# Editing a nanobody against an Alba-like domain

This site on the DNA/RNA-binding protein Alba-like domain-containing protein poses a mixed chemical problem. Largely nonpolar helix surfaces lie beside strands that offer backbone hydrogen bonds and carry lysine and arginine, so a binder has to satisfy greasy, polar and charged groups at close quarters. Every structure and effect described here was predicted, and no binding measurements were involved.

Target: MAYATAVMMHFQSGAKVLTVKARGRSISTAVDVVEVVRRRFFAGKLAIREISIGTQVLGEGSDIRNVSTIEIKVEKTG

Starting nanobody: QVQLVESGGGLVQAGGSLRLSCAASERISSFSVDGWFRQAPGKEREFVAAIESFDDRTDYADSVKGRFTISRDNNKNTISLQMNSLKPEDTAVYYCAASRIYLLRLREDSVDHWGQGTQVTVSS

This is the structural model for those sequences.
Amino acid sequence: MAYATAVMMHFQSGAKVLTVKARGRSISTAVDVVEVVRRRFFAGKLAIREISIGTQVLGEGSDIRNVSTIEIKVEKTG
Amino acid sequence: QVQLVESGGGLVQAGGSLRLSCAASERISSFSVDGWFRQAPGKEREFVAAIESFDDRTDYADSVKGRFTISRDNNKNTISLQMNSLKPEDTAVYYCAASRIYLLRLREDSVDHWGQGTQVTVSS
């Protein structure tokens, strides 16, 4: 709920767009937050404009790790 | 479970410098923004600095901008806060903070993990 509240406050301040970013295991949380806000608080007045997925490479040499990333752009339509 | 442990606090004279570190457990790849808050006696906890995980973009409170530098250790699960030109008003308990989701800034009410704090005391 804290994340959902932050999204609500952002749009109540007059903003029209927000990009939600997360990586790794937190990706599922980001999707949940966007869906809760879209379905519960904006009821068809918040559009998902873009979803970008990618990979961030962490570490160096023989200790390289790949971490999945997501960016979800949402826009208030009403 | 994620644990955040601060270090580097202490007593320093005005005009001096300190470097704080915050070590996280193995799961730092699940954090999207990390940073520092501080709380002086009798005051509310306030934002100090943040660094996002995607491109290391930084953000600072106006009261510390130009004096403090947040950085990430590329070989370890740590972030650091270099504090220069310290003033008595910087005296506070400094808390490491991490959020799993990035929503424009590091918000206190969206912090998922807090450290226990480290005391910084700046004497005049």

Numbering runs sequentially along each chain, without an antibody scheme. Each design was made from, and compared with, the best one so far, called the parent.

## Design 1: S99T and D112S

S99T and D112S, both in CDR3, had a negative predicted effect. Binder S99 and D112 had each hydrogen-bonded to the target's helical Y3, with D112 also packing against it, whereas their replacements only grazed it. Losing these bonds probably mattered, though the edits' shares could not be separated.

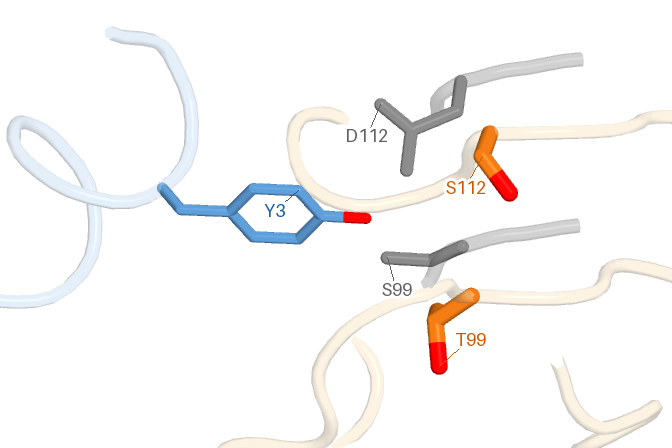
S99T and D112S beside target Y3, with old side chains gray, new ones orange and target residues blue. Here and below, any dashes link polar atoms that lie close in one sampled model; a bond that most other predictions lack is treated as absent in the text.

## Design 2: Y102I

For Y102I in CDR3, the predicted effect was strongly negative. The tyrosine had paired backbone to backbone with target K21 and packed against it. With isoleucine, no reliable binding pose emerged. Branching close to the backbone may have crowded that pairing.

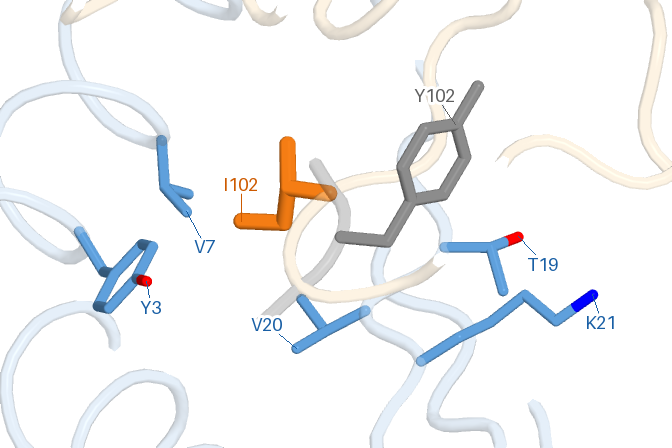
Y102I near target Y3, V7 and T19 to K21.

## Design 3: S32R

The CDR1 edit S32R produced a large negative predicted effect. Serine had sat lightly against target K21, A22 and R23, while the arginine variant could not be placed with confidence. A long, positive side chain plausibly found both little room and like charges there.

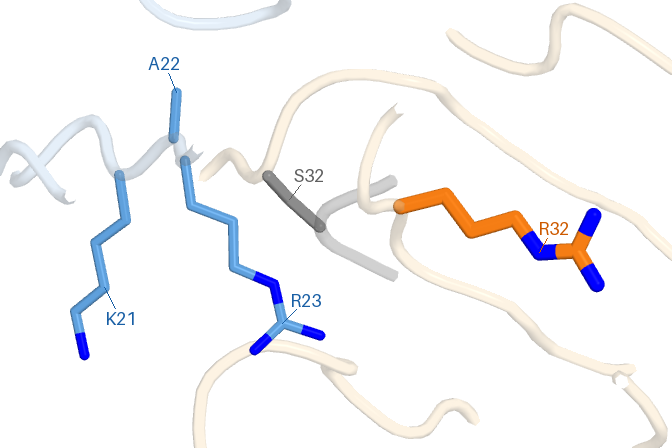
S32R beside target K21, A22 and R23.

## Design 4: R27Y and D112V

Together, R27Y in CDR1 and D112V in CDR3 were negative in the prediction. Binder Y27 removed a like-charge encounter with target R25 and packed against L58. Binder V112 still leaned on target Y3 but could not hydrogen-bond to it. That loss echoed design 1, although neither design isolated it.

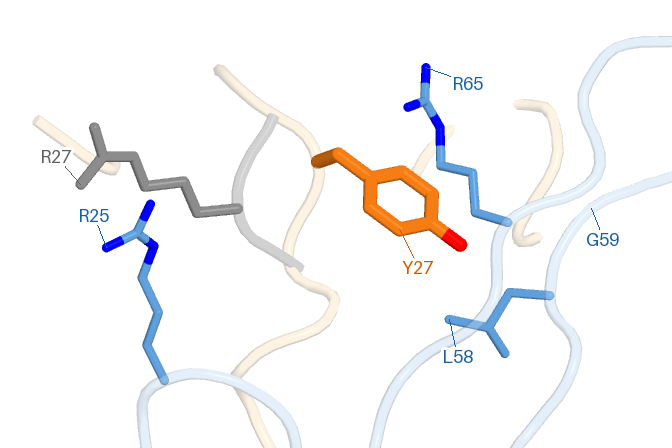
R27Y among target R25, L58, G59 and R65.

## Design 5: L104S

L104S in CDR3 had a positive predicted effect and became the parent. Leucine had only brushed target H10, and serine brushed H10, L18 and T19. Elsewhere, binder R27 gained a salt bridge to target D63 and packing against R65, while binder S99 and R100 lost hydrogen bonds. The local contacts did not explain the gain, though a smaller residue may have let the nanobody settle differently.

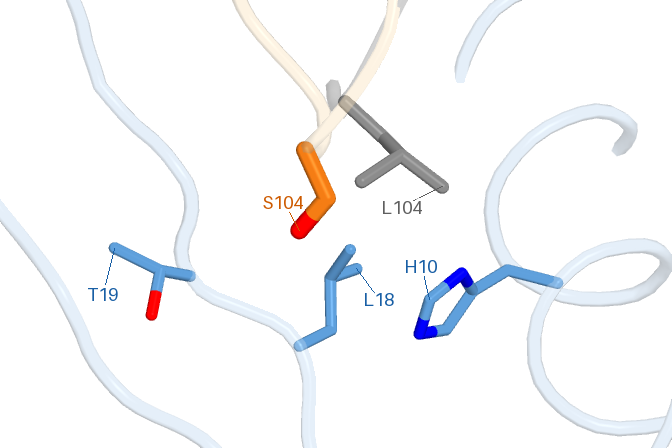
L104S near target H10, L18 and T19.

## Design 6: D109W

The predicted effect of D109W in CDR3 was negative. Aspartate had made only glancing contact with target A2, A6 and M9, whereas tryptophan packed against A6 and M9. The added nonpolar contact brought no net benefit, and the contacts left the reason unclear.

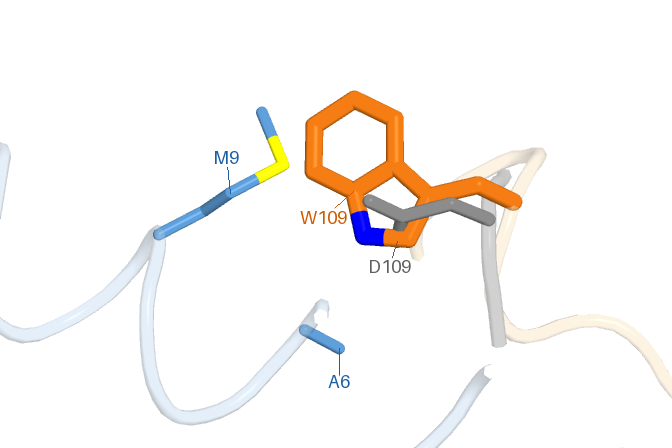
D109W against target A6 and M9.

## Design 7: I101E

With I101E in CDR3, the predicted effect was sharply negative. Isoleucine had nestled against the target's helical Y3, T29 and A30, and glutamate left no dependable pose. Burying a carboxylate in this largely nonpolar patch would probably cost it its water without supplying a countercharge.

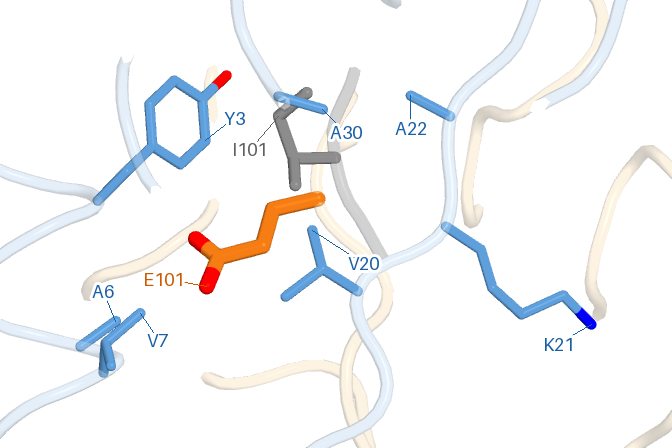
I101E laid onto the parent's pose, among target Y3, A6, V7, V20 to A22 and A30.

## Design 8: S53T

S53T in CDR2 gave a negative predicted effect. Threonine kept the serine's backbone hydrogen bond to target Q56 and added packing against R23, but neighboring binder F54 lost its own packing there. The extra methyl may have displaced a more useful aromatic contact.

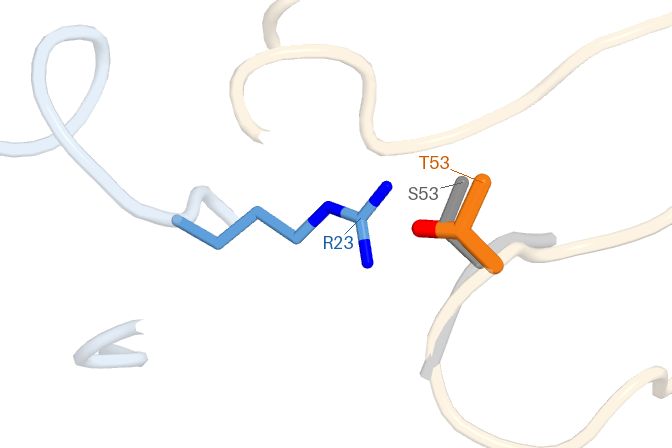
S53T beside target R23.

## Design 9: S29L and S30A

The CDR1 pair S29L and S30A came out negative in the prediction. Both positions kept their backbone hydrogen bonds, to target R23 and S26 respectively, but binder L29 lacked the serine's packing against target V67. This design alone could not assign the cost to either edit.

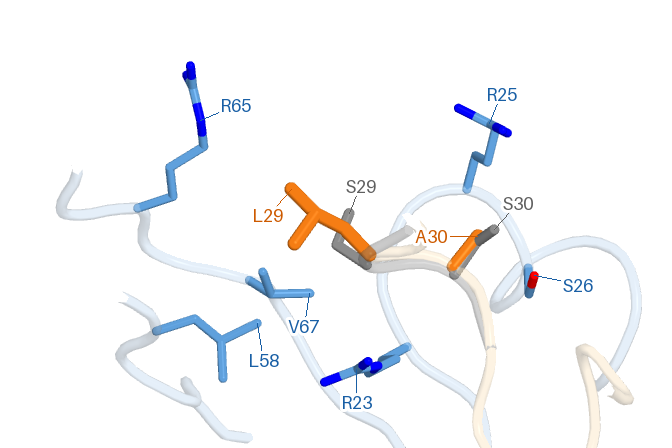
S29L and S30A near target R23, R25, S26, L58, R65 and V67.

## Design 10: S104P and S110E

Combining S104P and S110E in CDR3 had a strongly negative predicted effect. Binder S104 had lain lightly along target H10, L18 and T19, and binder S110 had packed against target Y3. The variant yielded no trustworthy pose. Proline removes a backbone NH and restricts the loop, while glutamate brings charge toward an aromatic contact, so either could have been responsible.

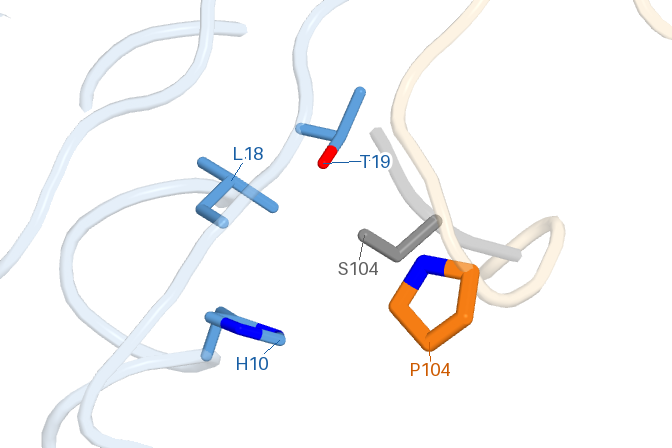
S104P laid onto the parent's pose, near target H10, L18 and T19.

## Design 11: S29L

On its own, S29L had an essentially neutral predicted effect, and the parent stayed. Like serine, leucine made a backbone hydrogen bond to target R23 and packed against V67. The cost in design 9 therefore seemed to come from S30A, alone or in combination.

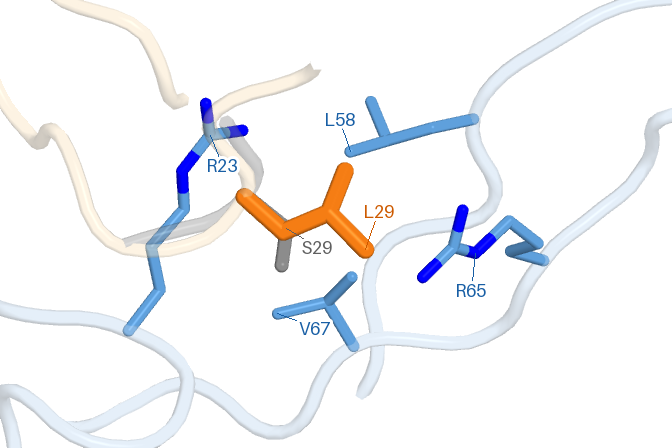
S29L near target R23, L58, R65 and V67.

## Design 12: S29D and D109S

The predicted effect of S29D in CDR1 with D109S in CDR3 was positive, and both edits were carried forward. Binder D29 kept the contacts with target R23 and V67, added packing against L58 and formed a salt bridge with R65. Binder S109, like the aspartate before it, just skimmed target A2, A6 and M9. The salt bridge offered a plausible explanation, but neither edit was tested alone.

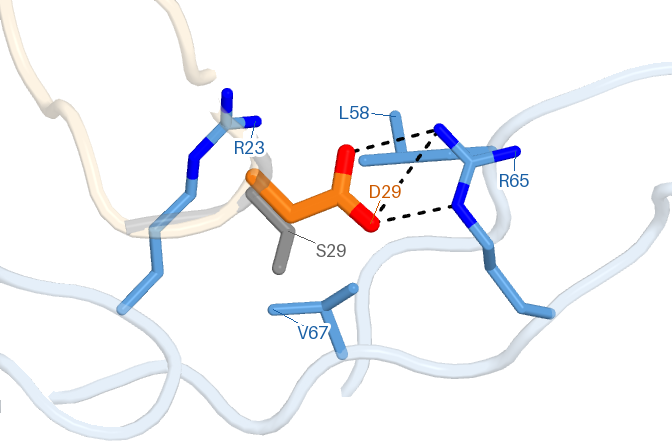
S29D among target R23, L58, R65 and V67.

## Design 13: S104L

Restoring leucine through S104L had a negative predicted effect. In this parent, binder S104 made a backbone pairing with target T19 and a side-chain hydrogen bond to the T19 backbone. Leucine made neither and merely grazed target H10 and L18, while binder L103 lost its packing against L18. Serine had now been favored in two backgrounds, perhaps because it let CDR3 approach the strand.

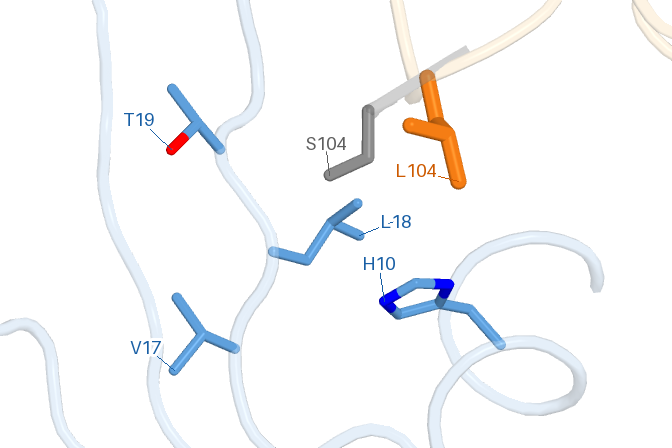
S104L near target H10 and V17 to T19.

## Design 14: S109L

For S109L in CDR3, the predicted effect was negative. Serine had lightly touched target A2, A6 and M9, whereas leucine found no lasting contact. Binder L103 also lost its packing against target L18, and binder S104 its backbone pairing with target T19. Taken with D109W, this suggested that large hydrophobic residues suited the position poorly.

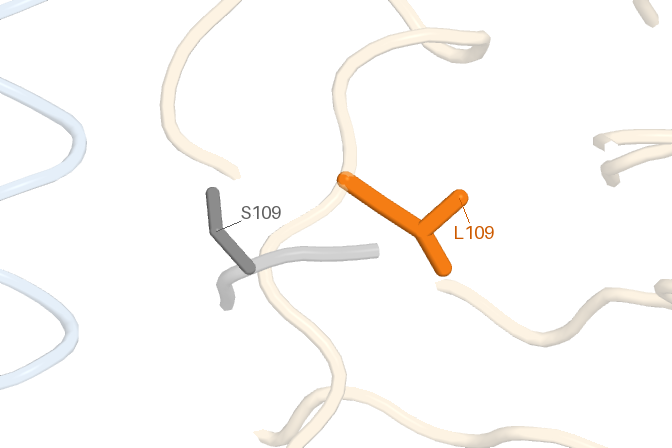
S109L with the parent laid onto the new pose, and no target residue close enough to draw.

## Design 15: I101L

I101L in CDR3 left the prediction about unchanged, so the parent was retained. Leucine preserved the packing against target Y3, T29 and A30 and also reached V33, while some contacts elsewhere lapsed, including binder L103 against target L18. Beside I101E, this suggested that nonpolar character mattered more here than exact shape.

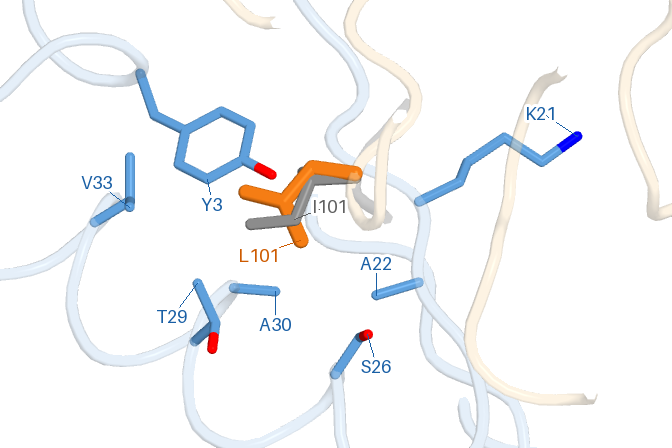
I101L among target Y3, K21, A22, S26, T29, A30 and V33.

## Design 16: Y102S and R105S

Y102S with R105S, both in CDR3, had a negative predicted effect. Binder S102 kept the backbone pairing and packing with target K21, and position 105 had no persistent contact before or after. However, binder E52 lost its salt bridge to target K21, S104 its backbone pairing with target T19, and framework N75 its hydrogen bond to target E60. The tyrosine may have supported its neighbors, though R105S could also have contributed.

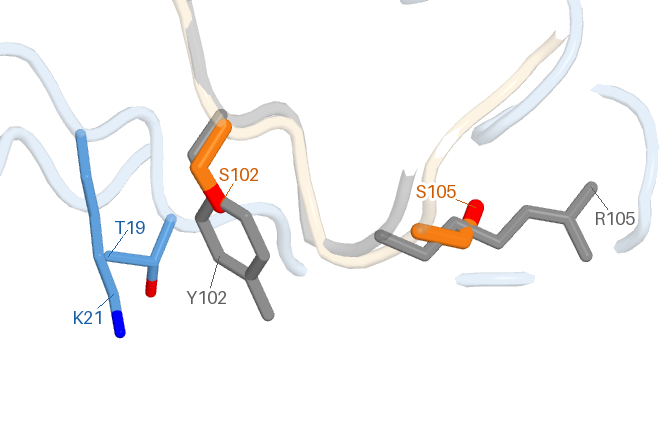
Y102S and R105S, shown with target T19 and K21.

## What the predictions favor

Design 12 was the best overall. It carried S29D, L104S and D109S, with a large positive predicted effect relative to the start and a confidently modelled interface.

Its sequence: QVQLVESGGGLVQAGGSLRLSCAASERIDSFSVDGWFRQAPGKEREFVAAIESFDDRTDYADSVKGRFTISRDNNKNTISLQMNSLKPEDTAVYYCAASRIYLSRLRESSVDHWGQGTQVTVSS

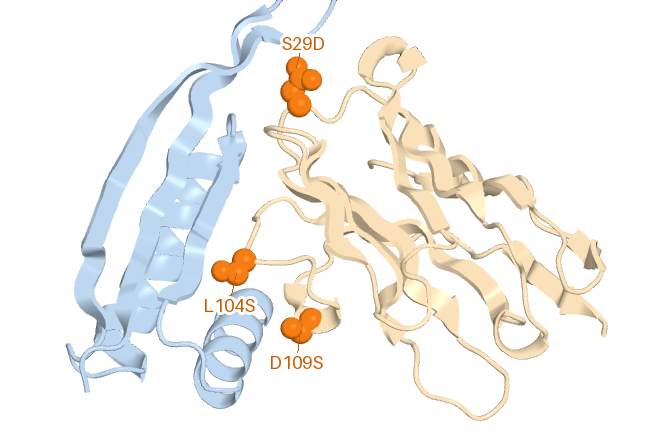
The whole final complex, with the target pale blue, the binder pale orange and side chains that differ from the start as orange spheres.

Along the target's T19 to R23 strand, the predictions favor close hydrogen bonding from binder I28, D29, F31, S32, Y102 and S104. Serine suits positions 32 and 104, as well as 30 and 53 nearby, and tyrosine suits 102. Binder F54 supplies an aromatic surface against target K21 to R23 and T69.

The helical side favors isoleucine or leucine at binder 101, with L103 covering target V7, L18 and V20. Target Y3 is best served by keeping binder R100, S110 and D112 around it. Charges fit where they have partners: binder D29 with target R65, binder E52 with target K21, and binder R27 with target D63.

The predictions argue against glutamate at binder 101, arginine at 32, branching near the backbone at 53 or 102, leucine at 104 and large hydrophobes at 109. S104P and S110E are suspect as a pair. Extra packing alone did not reliably improve predicted binding on this target.